The starting design was a 70-residue minibinder that laid two helices against a mostly helical patch of its target, a nucleotidyltransferase domain-containing protein from Actinomycetota. All structures and outcomes described here were computed, and none was measured.

Target sequence: MGSLPVTELRDLLTAHRAAVLDLLARRGAVNPRVFGSVARGDADTASDIDLLIELPGVRPGAELMAVLALAHELSELLGVKVDVVTNRLLRGGLSRAVQDDATPL

Starting design: SKEERELAQKIRDLEVAIEIIREFIAETKRKLDNEPESDGLRAELMKLYKFFQVYEAELEALYAEAMALA

The predicted pose of the binder on its target:
């Protein structure tokens, strides 16, 4: 297999979609959406993948641990930095813009 | 009451989560002292402050709810 093109982080997500969804499901994450530069189509290989998820019924300590673990595990799977947020973590100025940018995984 | 027990549990869960976040912040700051140009550690620290801000605001709201039940 050749290396992935520099500008195609969205294609990376598509190529690993099943594995990404499986990791999310194992931690109870639902409704995954991509936002930020990848969602806008202006990402490069230095860009992070920004992922918005929901963790229904998950307590704050478990939410913290799930978000940190998913960020690590997805980064390992994809070979690029993945940042994971939830709607609760969007409080403080990001929520409307992120939800407007966000597209289903 | 059942309502009071559930509220107390939510408060304890947030208090534990905030304590964990404080420990992670302290450790990340120590690492950043050793690698002051690390964008990765700086980004991690900012994410931890975001967790702290959100959970602390929720805890304050729960304390207010608990006082209203008293």
């Amino acid at each position: 297999m050749g290396s992935l093109p520099v500008t195609e982080l969205r294609d990376l997500l598509t190529a690993h979609r099943a594995a990404v969804l499986d990791l999310l499901a194992r931690r109870g994450a639902v409704n995954p959406r991509v936002f930020g530069s990848v969602a806008r189509g202006d990402a490069d290989t230095a860009s992070d993948i920004d992922l918005l998820i929901e963790l229904p019924g998950v307590r704050p300590g478990a939410e913290l641990m799930a978000v940190l673990a998913l960020a690590h595990e997805l980064s390992e799977l994809l070979g690029v930095k993945v940042d994971v947020v939830t709607n609760r973590l969007l409080r403080g100025g990001l929520s409307r813009a992120v939800q407007d940018d966000a597209t289903p995984l | 009451s059942k309502e009071e027990r559930e509220l107390a549990q939510k408060i304890r869960d947030l208090e534990v989560a905030i304590e964990i976040i404080r420990e992670f912040i302290a450790e990340t700051k120590r690492k950043l002292d050793n690698e002051p140009e690390s964008d990765g550690l700086r980004a991690e620290l900012m994410k931890l402050y975001k967790f702290f801000q959100v959970y602390e605001a929720e805890l304050e709201a729960l304390y207010a709810e608990a006082m209203a039940l008293a």

The binder's first helix ran across the target's Pro60, Leu64 and Leu68. Its second helix set Phe51 among the target's Leu64, Val67 and Leu89, while Tyr55 hydrogen-bonded to the target's Glu63 and Pro60 backbone. Around this nonpolar center, the binder's Asp13, Lys47 and Glu58 formed salt bridges with the target's Arg59, Asp83 and Arg88, respectively. Each mutant was made from the working design, the best sequence up to that point, and compared with it.

## Mutant 1

The edits were F24M, K47G and F51Y. On the target, Phe24 had touched Leu68, Lys47 had bonded to Asp83 and the Val84 backbone, and Phe51 had rested against Leu64, Val67 and Leu89.

The result was a predicted loss, and the starting design was kept. No reliable pose emerged, so the cause could only be inferred: glycine gave up a salt bridge and may have loosened the helix, while tyrosine brought a hydroxyl to a nonpolar site.

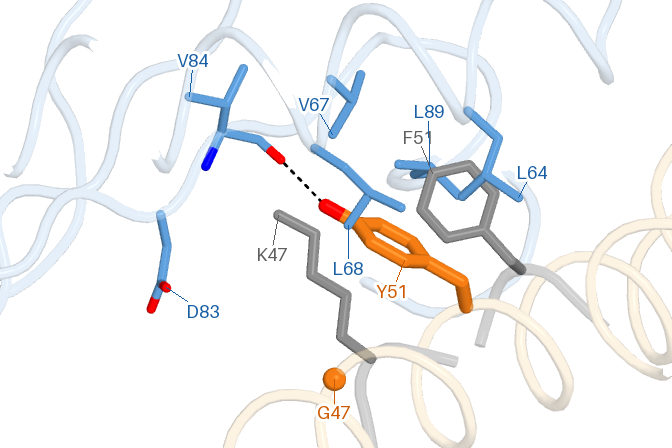
F51Y and K47G near target Leu64, Val67, Asp83 and Leu89, with old side chains gray, new ones orange and target residues blue. Here and below, any dashes link polar atoms that lie close in one sampled model; the discussion ignores those that don't recur across predictions.

## Mutant 2

L14K put a charge where leucine had met the target's Pro60, and F51W enlarged the ring in the nonpolar center.

This mutant was far inferior by the score and could not be placed with confidence. Tryptophan may have been too bulky, and lysine was probably a poorer partner for the proline ring.

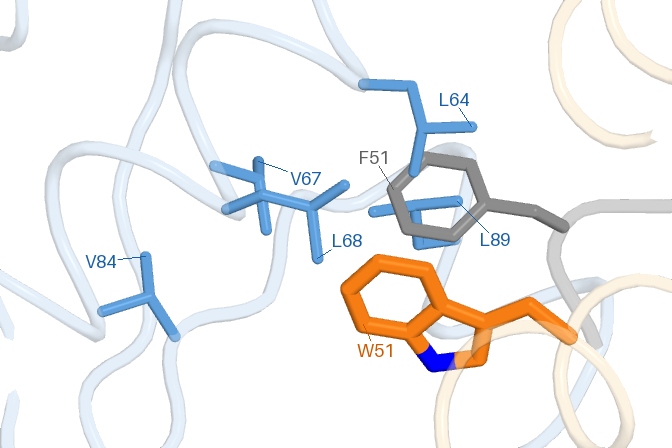
F51W among target Leu64, Val67, Leu68 and Leu89.

## Mutant 3

Q9E, P36E and F51L came together. Gln9 had grazed the target's Arg59, Pro36 lay in a binder loop without lasting target contact, and Phe51 had covered the central patch.

A much weaker binder was expected, and its position was uncertain. Leucine, though nonpolar, perhaps failed to fill the space of a flat ring, but the added charges or the altered loop could also have mattered.

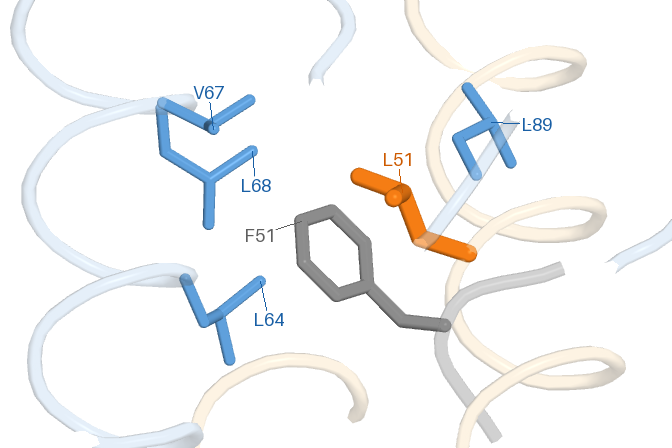
F51L beside target Leu64, Val67, Leu68 and Leu89.

## Mutant 4

L14F, K47L and E58R changed the residues that had met the target's Pro60, Asp83 and Arg88, respectively.

The predicted loss was large, with no dependable pose to inspect. Charge offered a likely explanation, since leucine could not pair with the target's Asp83 and the new arginine would have faced another arginine.

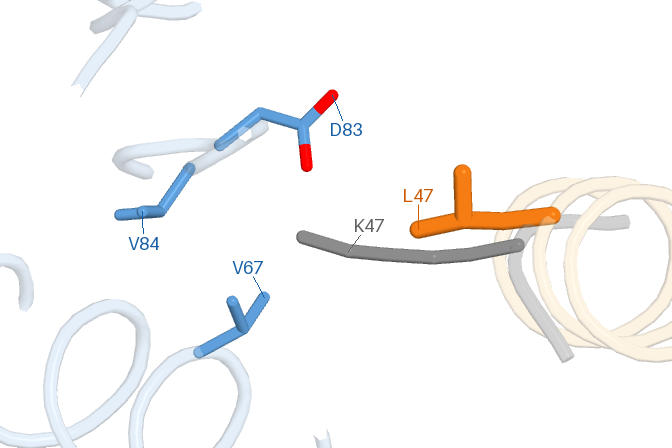
K47L, overlaid on the working design's pose, near target Val67, Asp83 and Val84.

## Mutant 5

L14W enlarged a residue touching the target's Pro60. F51I and Y55I replaced the two rings that had lain against the target's Leu64 and its neighbors.

By the score, the mutant was far inferior, and its contacts could not be assigned. Short, branched isoleucines probably could not match the reach of the rings, and they lacked tyrosine's hydrogen-bonding hydroxyl.

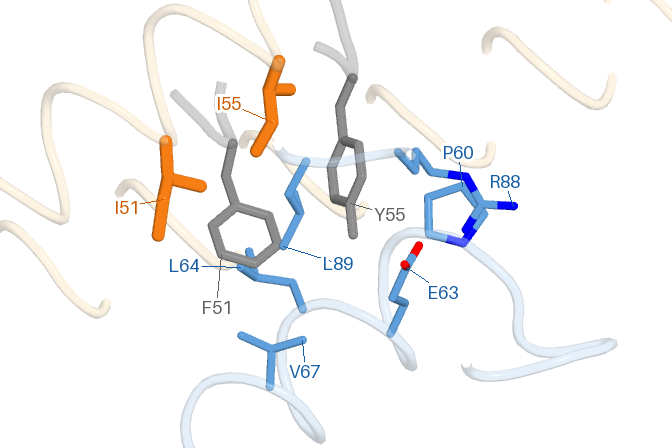
F51I and Y55I with target Pro60, Glu63, Leu64, Val67 and Leu89.

## Mutant 6

This mutant combined F24R, K47R and F51L. Both phenylalanines had touched the target's nonpolar patch, and Lys47 had paired with its Asp83.

A large predicted loss followed, without a trustworthy pose. K47R preserved the positive charge, so the likelier causes were the removal of the central ring and a new charge beside the target's Leu68.

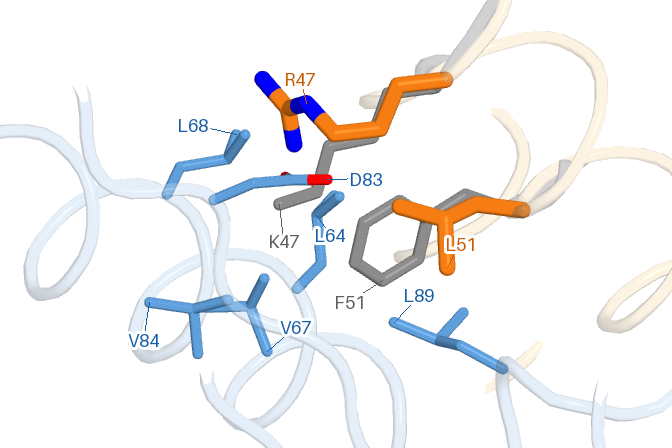
K47R and F51L, overlaid on the working design's pose, near target Leu64, Val67, Asp83 and Leu89.

## Mutant 7

The edits were L14M, Y55P and E58K. On the target, Leu14 and Tyr55 had shared Pro60, Tyr55 had also bonded to Glu63, and Glu58 had paired with Arg88.

The mutant was expected to bind much more weakly, and no clear placement was found. Proline probably disturbed the second helix, while lysine would have turned an attraction into a repulsion.

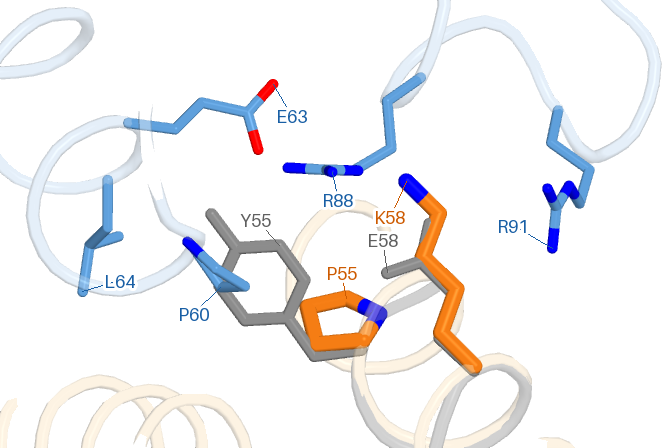
Y55P and E58K, overlaid on the working design's pose, near target Pro60, Glu63 and Arg88.

## Mutant 8

E19D shortened a residue with no persistent target contact. F24Y added a hydroxyl to the ring that had touched the target's Leu68.

The pair gave a large predicted gain and became the working design. Tyr24 reached the target's Leu64 as well as Leu68. The binder's Ile20, Leu48 and Phe51 also gained contacts with the target's Gly61, Leu68 and Val85, respectively, suggesting that both helices had settled more snugly. Asp19 still had no regular partner on the target, but neither edit was tested alone, so the credit could not be divided.

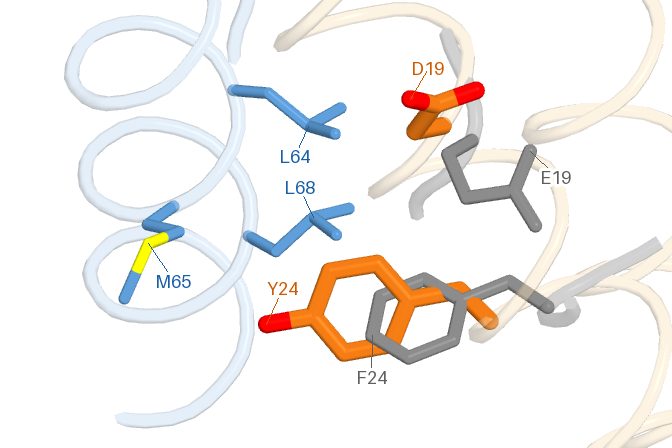
F24Y and E19D, shown with target Leu64, Met65 and Leu68.

## Mutant 9

L48A trimmed a residue touching the target's Leu68. Y55H replaced the tyrosine that had bonded to the target's Pro60 and Glu63 and leaned on its Leu64, Arg88 and Leu89.

The mutant was far inferior by the score. Ala48 met the target's Leu64, but His55 only brushed its Pro60 and Arg88, making neither hydrogen bond. The binder's Lys47 gained contacts while Asp13 and Ile20 lost some. Histidine was probably too short to stand in for tyrosine, and the binder appeared to shift.

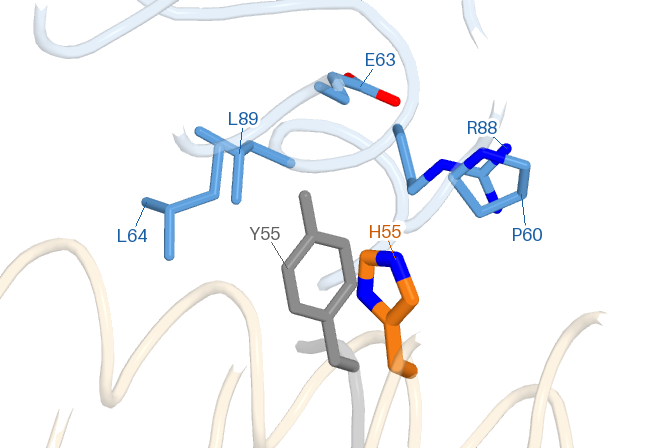
Y55H among target Pro60, Glu63, Leu64, Arg88 and Leu89.

## Mutant 10

Y24R, V54K and M67I were made together. Tyr24 had covered the target's Leu64 and Leu68, Val54 had touched its Arg88 and Leu89, and Met67 had no stable target contact.

The outcome was a large predicted loss with an unresolved pose. Two packing positions had become charged, and Lys54 may also have been repelled by the target's Arg88.

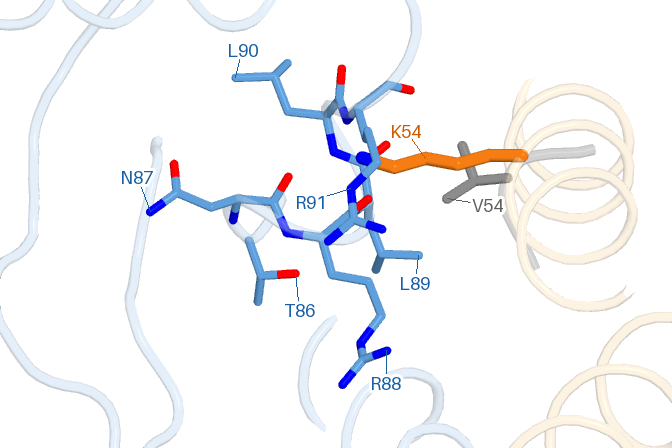
V54K, overlaid on the working design's pose, near target Arg88, Leu89 and Arg91.

## Mutant 11

Q9D placed an acid where glutamine had skimmed the target's Arg59. Y55S removed the ring that had stretched between the target's Pro60 and Leu89.

A weaker binder was expected. Asp9 still only skimmed the target's Arg59, and Ser55 made faint contact with its Leu64 and Leu89, without the hydrogen bonds. Contacts along the first helix changed, with the binder's Ala17 leaving the target's Pro60 for Gly61 and Met65. Serine's hydroxyl presumably sat too near the backbone to reach tyrosine's partners.

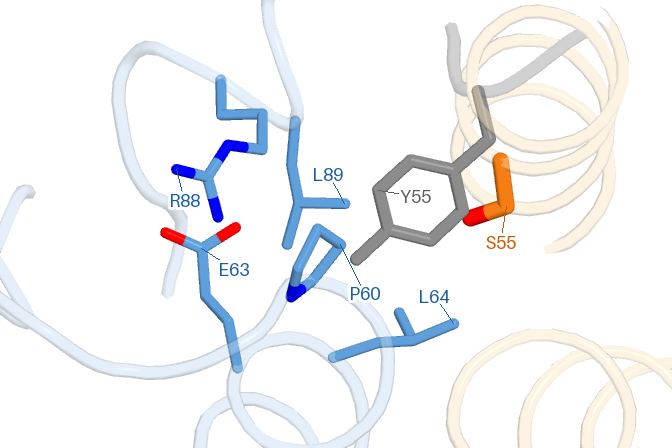
Y55S with target Pro60, Glu63, Leu64 and Leu89.

## Mutant 12

Q9D, L14F and Y55N altered a glancing contact with the target's Arg59 and two residues resting on its Pro60.

The score rated this mutant far inferior, and its pose was unreliable. Asparagine could form hydrogen bonds but probably lacked the necessary length and packing surface. The bulkier Phe14 may have added to the cost.

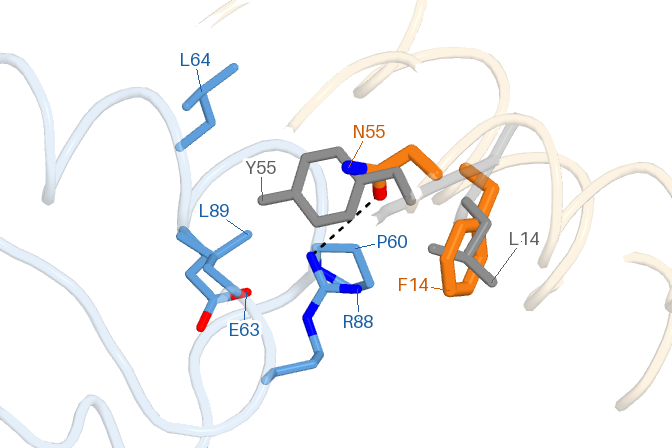
Y55N and L14F near target Pro60, Glu63 and Leu64.

## Mutant 13

The edits were R22E, Y24V and F52K. Tyr24 had lain on the target's Leu64 and Leu68, whereas Arg22 and Phe52 had not consistently touched the target.

This mutant was superior by the score and became the working design, retaining E19D. Val24 touched only the target's Leu68, and neither Glu22 nor Lys52 joined the interface. Glu58 added packing against the target's Arg88, while Asp13 lost contact with its Pro60. These contacts did not explain the gain, though they suggested that position 24 needed no ring.

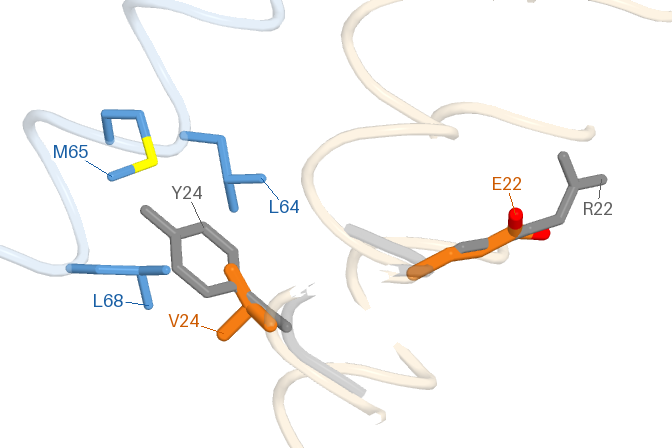
Y24V and R22E, shown with target Leu64, Met65 and Leu68.

## Mutant 14

Q9M changed the residue at the fringe of the target's Arg59. F51L replaced the ring that by then sat against the target's Val67, Val85 and Leu89.

The predicted loss was large, and no pose could be trusted. Because Gln9 made so little contact, the missing ring was the more plausible cause, in keeping with the earlier mutants at position 51.

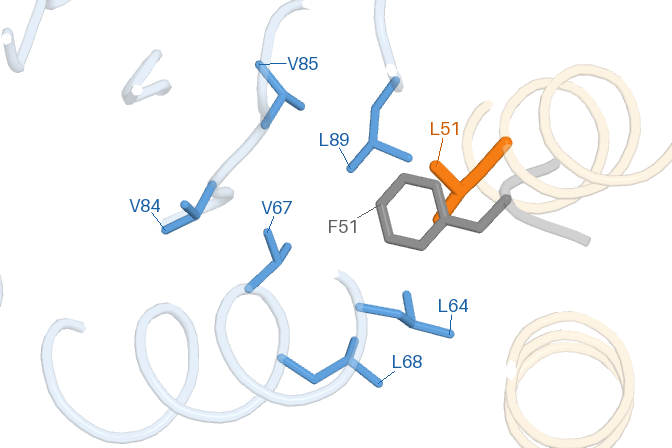
F51L among target Leu64, Val67, Val85 and Leu89.

## Mutant 15

K50F put a ring at a position without sustained target contact. E58D shortened the acid paired with the target's Arg88.

The score was essentially unchanged, and the working design stayed as it was. Phe50 lay on the target's Gly92 and Gly93, Asp58 formed salt bridges with its Arg88 and Arg91, and the binder's Val54 also reached that second arginine. A shorter acid seemed acceptable, but additional contacts did not guarantee a predicted gain.

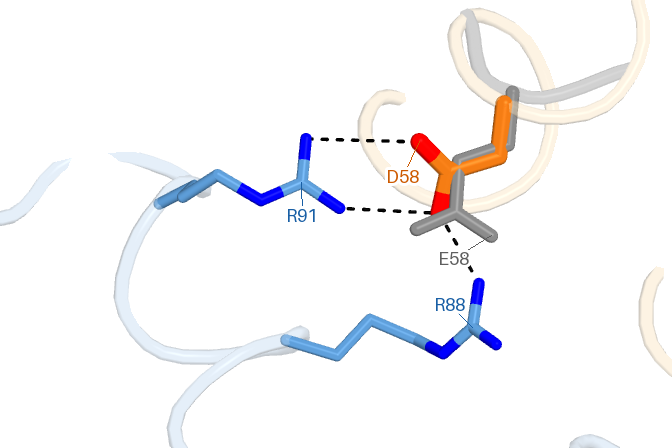
E58D beside target Arg88 and Arg91.

## Mutant 16

I21L reshaped a side chain touching the target's Leu64, and Y55N replaced the hydrogen-bond partner of its Pro60 and Glu63.

This mutant was expected to be a much weaker binder, with no firm placement. Since I21L was conservative, suspicion fell mainly on the loss of tyrosine, although that edit was not isolated.

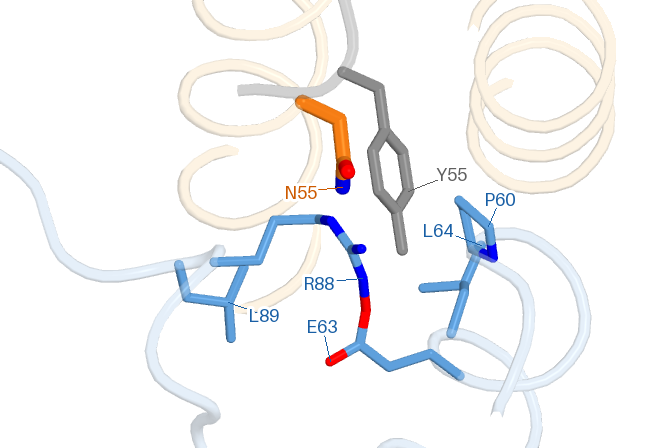
Y55N with target Pro60, Glu63, Leu64, Arg88 and Leu89.

## Mutant 17

Q9D, K50W and E58K were combined. Gln9 had lightly touched the target's Arg59, Lys50 had no regular target partner, and Glu58 had paired with the target's Arg88.

A large predicted loss resulted, and the contacts were uncertain. Lys58 was probably repelled by the target's Arg88 and Arg91, where aspartate had been tolerated, though the bulky Trp50 could have contributed.

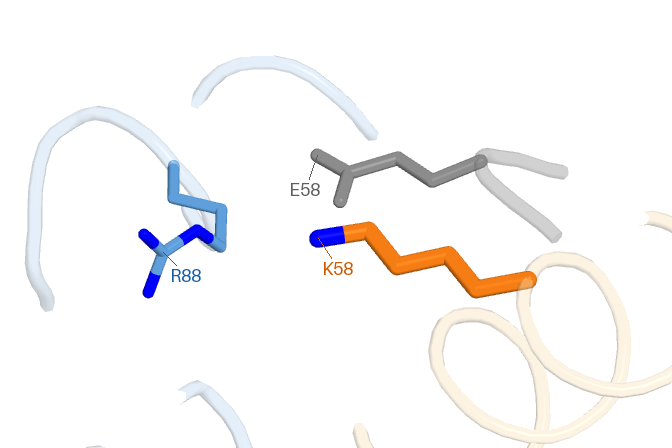
E58K beside target Arg88.

## The resulting design

Mutant 13 was the best design overall, far superior to the start by the score. It carried E19D, R22E, F24V and F52K.

Final design: SKEERELAQKIRDLEVAIDIIEEVIAETKRKLDNEPESDGLRAELMKLYKFKQVYEAELEALYAEAMALA

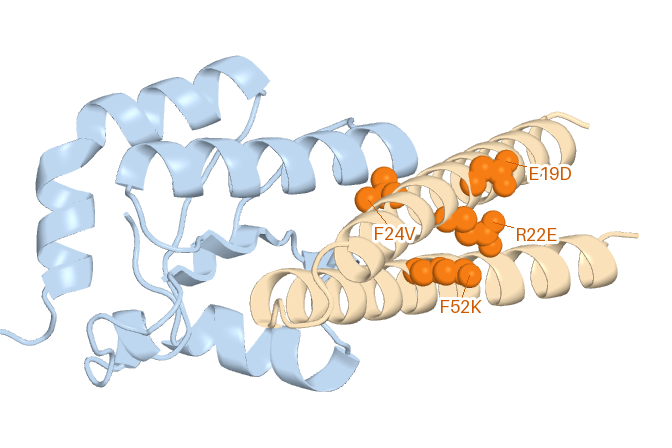
The final complex, with the target pale blue, the binder pale orange and side chains that differ from the start as orange spheres.

The predictions favored a binder anchored by Phe51 and Tyr55. Phenylalanine covered the target's Val67, Val85 and Leu89, while tyrosine combined broad packing with hydrogen bonds to the target's Glu63 and Pro60 backbone. Every mutant that replaced either, even with another ring, was a predicted loss, although each carried other edits too.

Around these anchors, the favored design used nonpolar side chains at binder positions 14, 17, 20, 21, 24 and 48 to cover the target helix from Pro60 to Leu68, with Val54 against the target's Arg88 and Leu89. Position 24 accepted phenylalanine, tyrosine or valine. At the rim, the predictions favored complementary charges: Asp13, Lys47 and an acid at position 58, facing the target's Arg59, Asp83 and Arg88. With the same caution about combined edits, they argued against positive charge at binder positions 14, 24, 54 and 58, against glycine or proline within the second helix, and above all against giving up either aromatic anchor.